# Editing a minibinder against a Roseobacteraceae response regulatory domain-containing protein

The target is a response regulatory domain-containing protein from Roseobacteraceae.

Target sequence: MKCLIVDTQADRLDDSMIGFLDAGLQVMGTSSLQVAQAYVRRSEIDVLVFDQSLRSSPQIQLVRAAEVRNTGLITLVISSDVAREADILTQAYPSVHCILGEDVDPRLVAKLALASLAEKTETAHSKRTLTQRQVHPMSAPVFHSARAEVRAA

Starting binder: NREQRLLFKAIGADGKLREISKETVTSDQVDELERKLKEELQSAVDQGAPQIVFVLETGIAFVIRNRSAVDLFLKLLRITLEFLDEIAAQ

Here is the predicted structure of the unmutated complex.
């Protein structure tokens, strides 16, 4: 699991890095959009945390490049005005799961990222189980195996 | 436990957030809230809301884009409320 944090506030970046490392996540952090863009070109990432105060078209290209490399990308955005930006950000970026205020505790950011990753893994496992369900939808018996085991034994 | 105000909003086809309801919630009430919100979320998704956004007035928004994300939202909400309670208790 590779995580990228792009944040212009040095103390928040440092604290976010610690929170992600404590959660067992592999993390790269930078305050530079150029460094972030280079990292995404070289690496597939699973989580992106970015500070929306980095306002430019390269910021849009960063998120979209990460989304192209990983359709399961989880993006968490730090914003100075969550209520005002929520509709714009959620429509601009299919990967956005959370939008967080600038005073958010970085430990909470790490917990939300970890839970989102865990749910993604659980969903992939459940889809595999449902693919095997070809045996079950043909009826809704309480005991599928009871009939099969009588015959198979 | 601290009470948190949760705004339930839908993004319509015009791309604008519209408030659906307002709830006051504590971490102790998550199980009861979970049941109520799950019904409301499923109804809004079934009515074709392209995206549903939940906003805590403390400055956190969660985005739900499909029915399969309802359980994820409820997990993230529980984590957030429990975290806020833990911080307030220190």
């Amino acid at each position: 699991m590779k995580c990228l944090i792009v944040d212009t506030q040095a103390d928040r970046l440092d604290d976010s890095m610690i929170g992600f490392l404590d959660a067992g996540l592999q993390v790269m952090g930078t305050s530079s959009l150029q460094v972030a863009q280079a990292y995404v070109r070289r690496s597939e990432i699973d989580v992106l945390v970015f500070d929306q105060s980095l306002r430019s078209s390269p910021q849009i290209q960063l998120v979209r490049a990460a989304e192209v490399r990983n359709t399961g990308l989880i993006t968490l955005v730090i914003s100075s005005d969550v209520a005002r930006e929520a509709d714009i950000l959620t429509q601009a970026y299919p990967s956005v799961h959370c939008i967080l205020g600038e005073d958010v505790d970085p430990r909470l950011v790490a917990k939300l990222a970890l839970a989102s990753l865990a749910e993604k893994t659980e969903t992939a496992h459940s889809k595999r189980t449902l693919t095997q369900r070809q045996v079950h939808p043909m009826s809704a018996p309480v005991f599928h195996s009871a009939r099969a085991e009588v015959r198979a034994a | 436990n601290r009470e948190q105000r949760l705004l339930f909003k839908a993004i319509g086809a015009d791309g604008k957030l519209r408030e659906i309801s307002k709830e006051t919630v504590t971490s102790d009430q998550v199980d009861e809230l979970e049941r109520k919100l799950k019904e409301e979320l499923q109804s809004a998704v079934d009515q074709g809301a392209p995206q549903i956004v939940f906003v805590l007035e403390t400055g956190i928004a969660f985005v739900i884009r499909n029915r399969s994300a309802v359980d994820l939202f409820l997990k993230l909400l529980r984590i957030t409320l429990e975290f806020l309670d833990e911080i307030a208790a220190q």

Every structure and binding outcome here is computed rather than measured.

## 1. Binder position 87

Is I87->E, in the binder's second helix, harmful or helpful?

Result: Neither, the prediction suggests. I87 only grazes target D105 and R107. Glutamate puts a negative charge near D105, which could repel it, while binder I79 gains contact with target L112. The starting design remains the template, the best so far on which each variant is built.

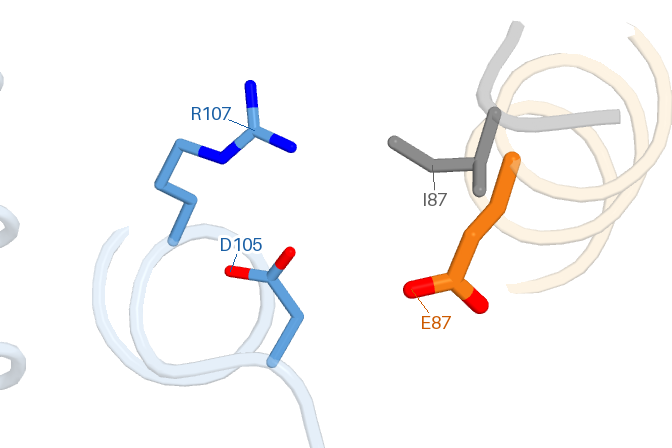
I87->E near target D105 and R107, with the old side chain gray, the new one orange and target residues blue. In every panel, a dashed line is a polar contact in that particular model; only those that persist from model to model count as bonds in the text.

## 2. Binder position 87

What is your verdict on I87->V: a help, a hindrance, or neither?

Result: Neither, as modelled. The shorter valine gives up isoleucine's glancing contact with target D105 and R107, which apparently contributes little. The template is unchanged.

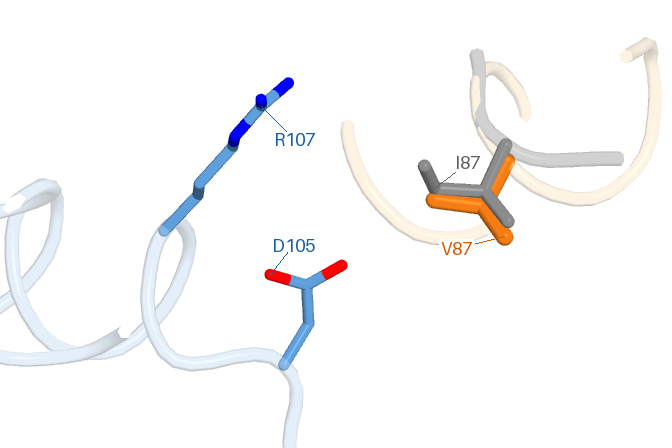
I87->V near target D105 and R107.

## 3. Binder position 17

If the L17->T variant were built, would it beat the template?

Result: Yes, it is predicted to. Both residues rest against target D87 from the second strand, but a small, polar threonine plausibly suits that acidic neighbor better. Binder K9 also gains a salt bridge to D87, while binder A61 and I79 pack against target I99 and L112, respectively. T17 joins the template.

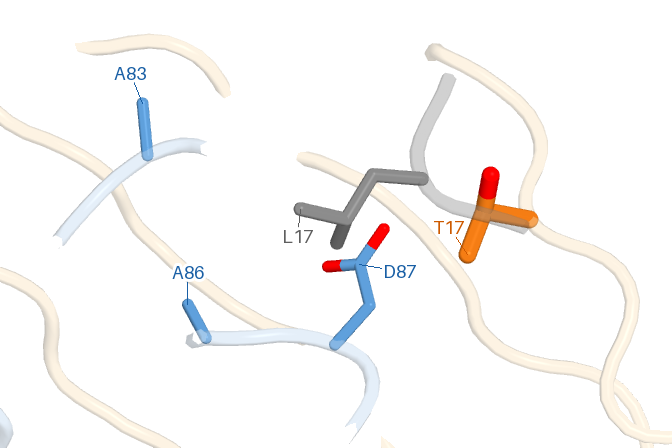
L17->T beside target A83, A86 and D87.

## 4. Binder positions 54 and 87

Is binding lower or higher after F54->L together with I87->E?

Result: Higher, by prediction. Position 54, in the third strand, has no lasting target contact before or after, and E87 again brings like charge near target D105. Elsewhere, binder I11 gains packing with target T90, and binder V63 with target V96. I87->E was neutral earlier, hinting at a role for L54, but F54->L is not tested alone. Both edits enter the template.

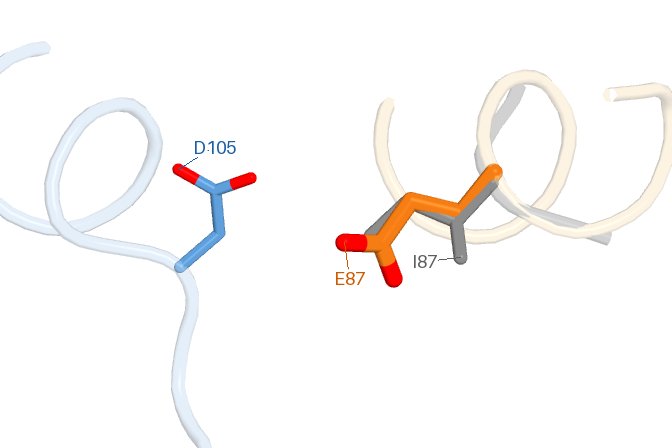
I87->E near target D105.

## 5. Binder position 15

Up, down, or flat: binding after G15->N?

Result: Flat, as computed. In the second strand, glycine's backbone hydrogen bond to target Q91 gives way to asparagine packing against the same residue, and binder I60 gains contact with target V104. The trade seems even, and the template keeps G15.

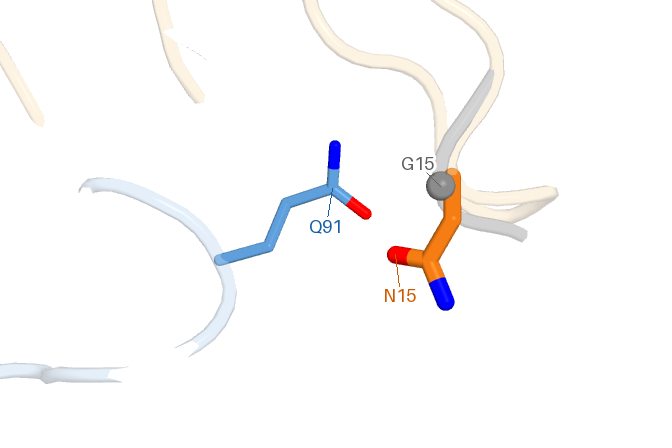
G15->N beside target Q91.

## 6. Binder position 76

If we make L76->K, do we lose affinity?

Result: No, we are predicted to gain it. Leucine in the second helix packs against target L112; lysine reaches both L112 and C98, perhaps because its long hydrocarbon stem can pack while its charged tip stays exposed.

The binder also shifts. Its I52 settles against target A86, D87 and T90, while its K75 loses a salt bridge to target E119, so the gain may reflect the whole rearrangement. K76 is carried forward.

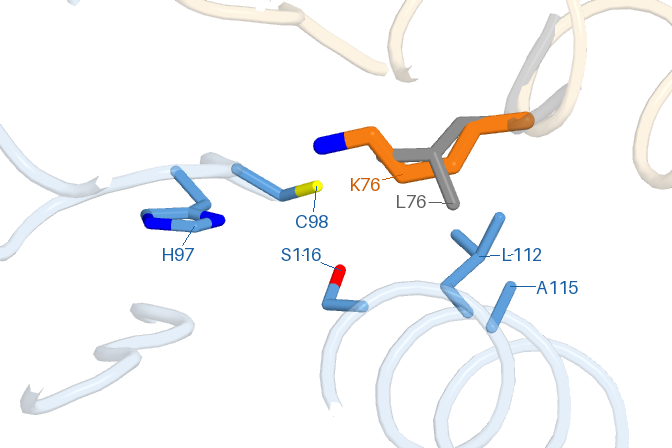
L76->K among target H97, C98, L112, A115 and S116.

## 7. Binder positions 59 and 76

Is G59->E combined with K76->L harmful or helpful?

Result: Harmful, the model suggests. E59, in the fourth strand, keeps glycine's backbone pairing with target G101 and adds packing and a hydrogen bond to target V82. However, L76 gives up target C98, and binder I52 leaves target A86 and D87. This variant cannot divide the blame between its edits, and the template stands.

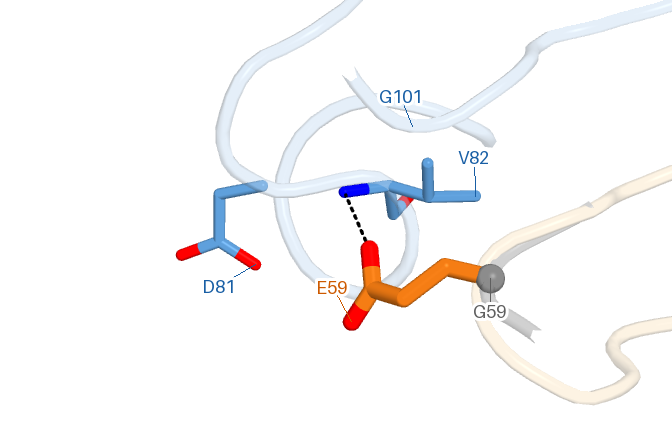
G59->E near target D81, V82 and G101.

## 8. Binder positions 15 and 80

Would you call G15->A with T80->I a help, a hindrance, or neither?

Result: A large predicted hindrance. In the second helix, I80 packs against target L108 and L112, which threonine only brushes. But A15 loses the backbone hydrogen bond to target Q91, the binder shifts, and its T17 leaves target D87. Either edit could be responsible; neither is kept.

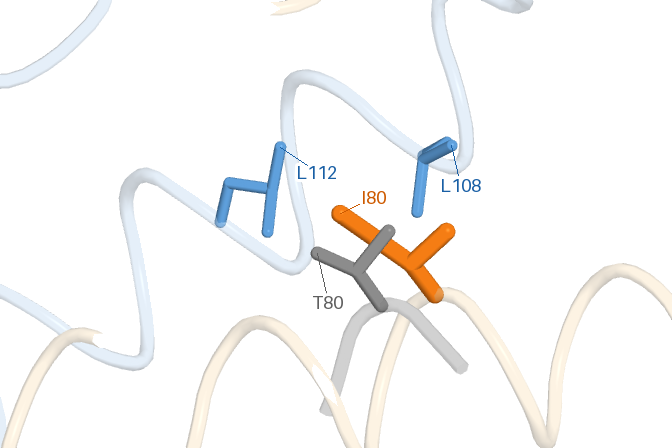
T80->I near target L108 and L112, with the old binder laid onto the new pose.

## 9. Binder position 9

Would a K9->H variant outdo the template?

Result: No, it is expected to fall short. The first strand's salt bridge to target D87 becomes a hydrogen bond, and binder I52 loses its packing. Histidine is shorter and mostly uncharged, probably making it a poorer partner for aspartate. K9 stays.

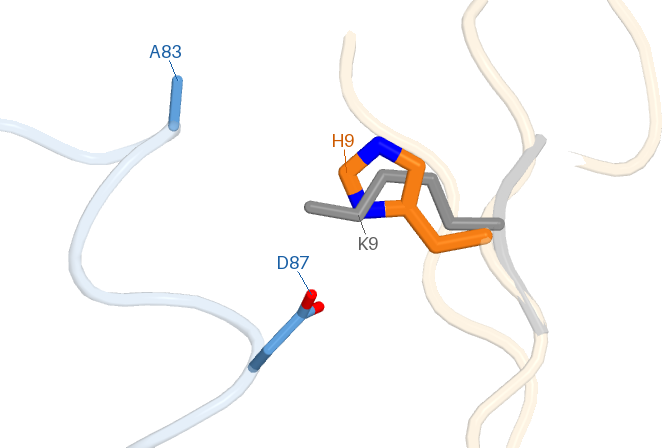
K9->H near target A83 and D87.

## 10. Binder position 17

Does T17->W leave binding lower or higher?

Result: Neither; predicted binding is essentially the same. In this template, threonine both packs against and hydrogen-bonds to target D87. Tryptophan loses that bond but spreads across target D87, T90 and Q91, while binder I11 and G15 lose their contacts with this patch. The ring seems merely to replace what it displaces, so T17 remains.

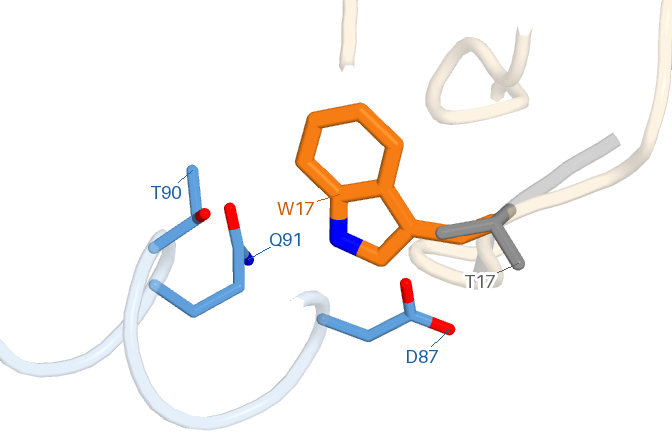
T17->W against target D87, T90 and Q91.

## 11. Binder position 83

After F83->A, is binding up, down, or flat?

Result: Down, by prediction. From the second helix, phenylalanine covers target D105, R107, L108 and K111, whereas alanine reaches only L108. Binder I52 also loses its packing. The broad ring probably matters because it can cover both leucine and the stems of charged side chains. F83 stays.

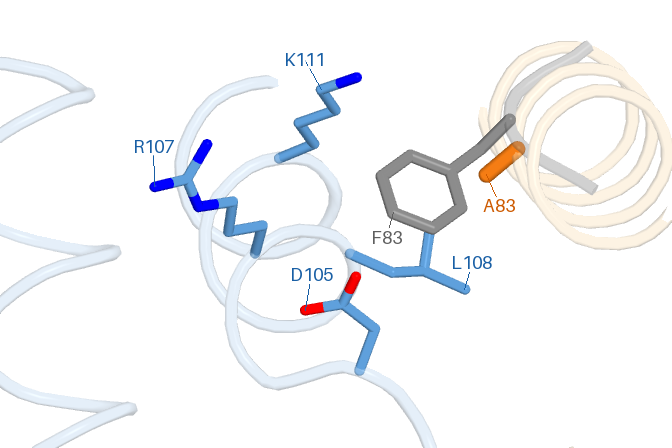
F83->A beside target D105, R107, L108 and K111.

## 12. Binder positions 76 and 83

Do we lose affinity by making K76->M and F83->I?

Result: Yes, predicted affinity falls sharply. Methionine keeps lysine's contacts with target C98 and L112. Isoleucine retains target D105, L108 and K111 but misses R107, and binder L54 loses contact with target A83. Losing the ring may hurt, as it did with alanine, but M76 cannot be cleared. Both edits are dropped.

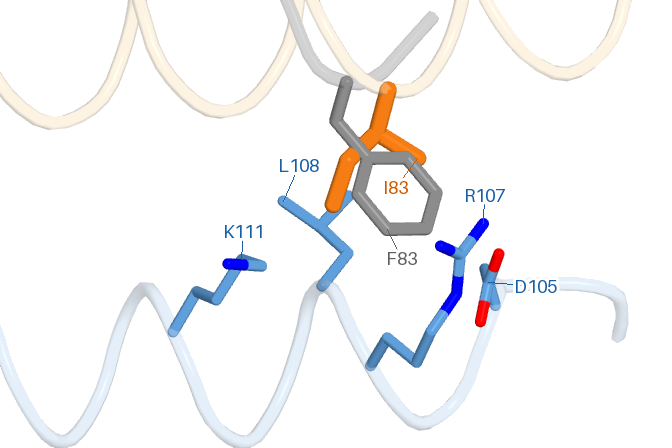
F83->I beside target D105, R107, L108 and K111.

## 13. Binder position 66

Is the loop edit N66->S harmful or helpful?

Result: Harmful, according to the prediction. Neither residue holds a steady target contact, so local contacts do not explain the decline, although binder I52 again loses its packing. The template keeps N66.

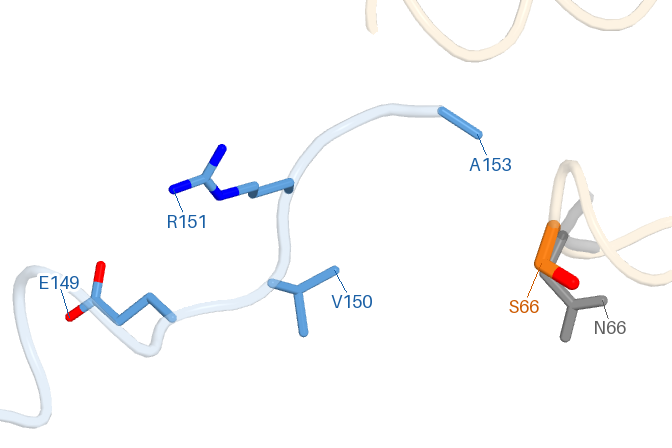
N66->S with target E149, V150, R151 and A153.

## 14. Binder positions 61 and 62

How would you judge A61->L with F62->M: help, hindrance, or neither?

Result: A hindrance, as modelled. In the fourth strand, L61 preserves alanine's backbone pairing and packing with target I99 and adds target V82 and A86. Yet M62 only skims target C98 and L112, where phenylalanine packs. Crowding at 61 or looser packing at 62 could explain the loss. Neither edit is adopted.

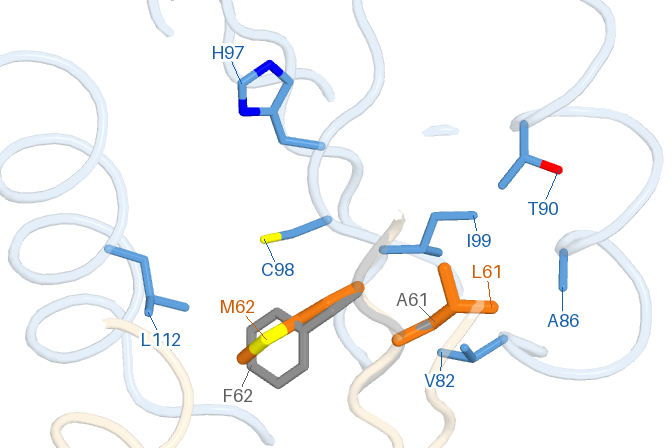
A61->L and F62->M among target V82, A86, C98, I99 and L112.

## 15. Binder position 87

If built, would the E87->R variant beat the template?

Result: No, it is predicted to bind less well. Arginine turns the like-charge encounter with target D105 into a salt bridge, but binder I52 loses its packing on target A86, D87 and T90. The local chemistry does not explain this outcome: an attractive charge pair need not improve the whole interface. E87 stays.

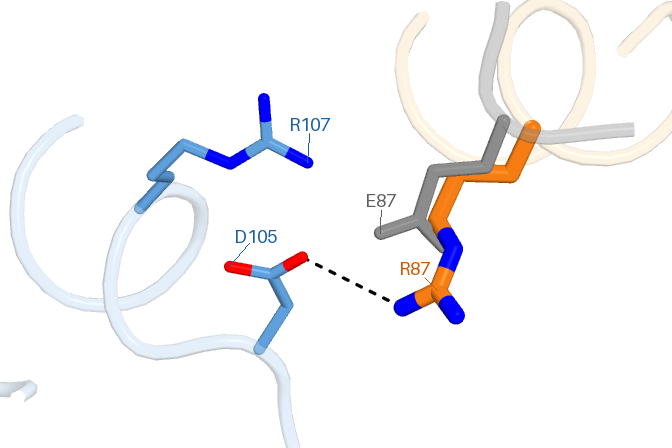
E87->R near target D105 and R107.

## 16. Binder positions 60 and 83

Is binding lower or higher with I60->D and F83->L?

Result: Much lower, by prediction, and the binder can no longer be placed reliably. In the template, fourth-strand I60 packs against target L100 and V104, while F83 covers the patch around target L108. Burying aspartate among hydrophobic residues is likely costly, as may be losing the ring, but the effects are not separated. The template stands.

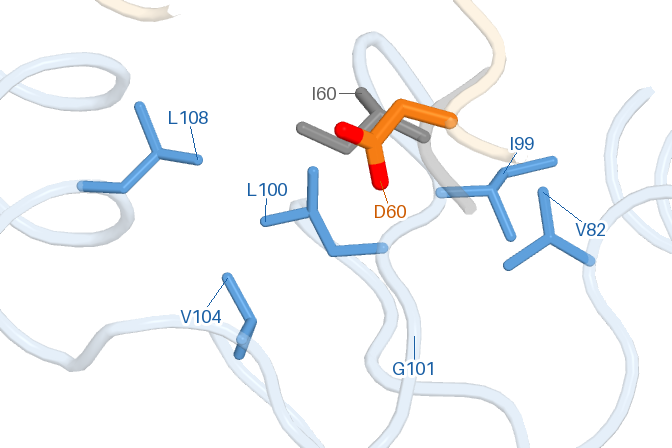
I60->D with target I99, L100, G101, V104 and L108.

## 17. Binder position 59

Up, down, or flat: binding after G59->E alone?

Result: Far down, as computed. Backbone pairing with target G101 survives, and binder I52 loses target T90, which hardly explains so large a fall. Perhaps this site needs glycine's small size or backbone freedom. The edit may therefore have contributed to variant 7's decline too. G59 stays.

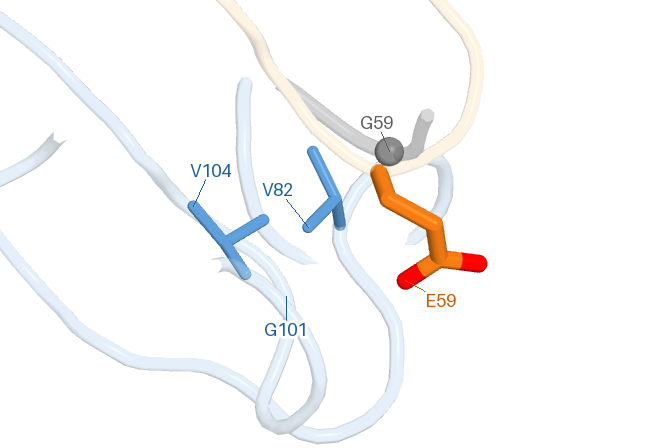
G59->E near target V82, G101 and V104.

## 18. Binder position 65

If we make R65->V, does affinity suffer?

Result: Yes, the predicted loss is large. From the loop after the fourth strand, arginine hydrogen-bonds to the backbone of target T90, Y93, P94 and V96 and packs against T90 and P94. Short, nonpolar valine does none of this, and binder I52 loses its packing too. R65 appears to be an anchor and is retained.

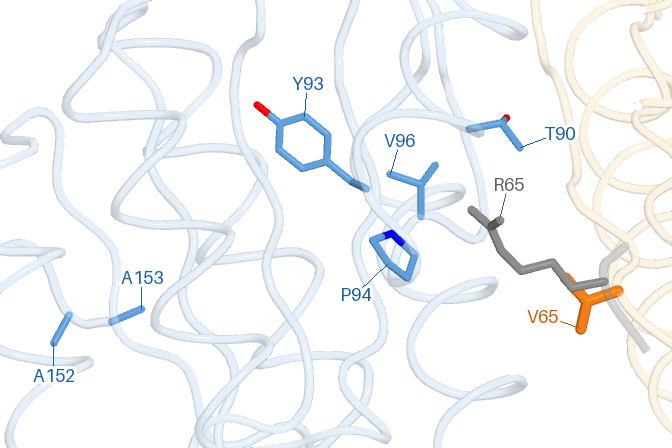
R65->V beside target T90, Y93, P94 and V96.

## What the target wants from a binder

The best design is variant 6, carrying L17->T, F54->L, L76->K and I87->E. It is predicted to bind far better than the start, with a confidently modelled interface.

Final binder: NREQRLLFKAIGADGKTREISKETVTSDQVDELERKLKEELQSAVDQGAPQIVLVLETGIAFVIRNRSAVDLFLKKLRITLEFLDEEAAQ

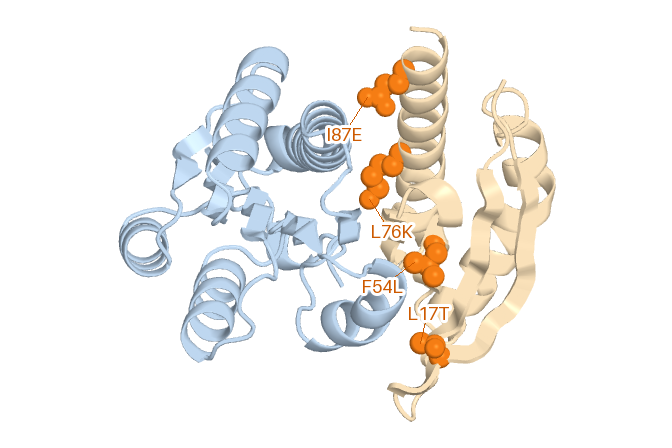
The final complex, with the target pale blue, the binder pale orange and side chains that differ from the start as orange spheres.

The predictions favor a binder strand whose positions 59, 61 and 63 pair with the backbone of target G101, I99 and H97. They favor glycine at 59, hydrophobic I60 and F62 along the strand, and arginine at 65 to bond with the target backbone just beyond.

Around target D87, they favor a positive binder K9 and threonine or tryptophan over leucine at 17, with binder I52 and L54 packing nearby. Against the target helix bearing L108 and L112, they favor the binder's aromatic F83 and long K76.

They argue against glutamate at binder position 59, shrinking R65 or F83, and, less certainly, charge at 60. Binder position 87 tolerates isoleucine, valine or glutamate, but arginine fares worse despite its salt bridge. An added contact appears worthwhile only when the rest of the interface holds together.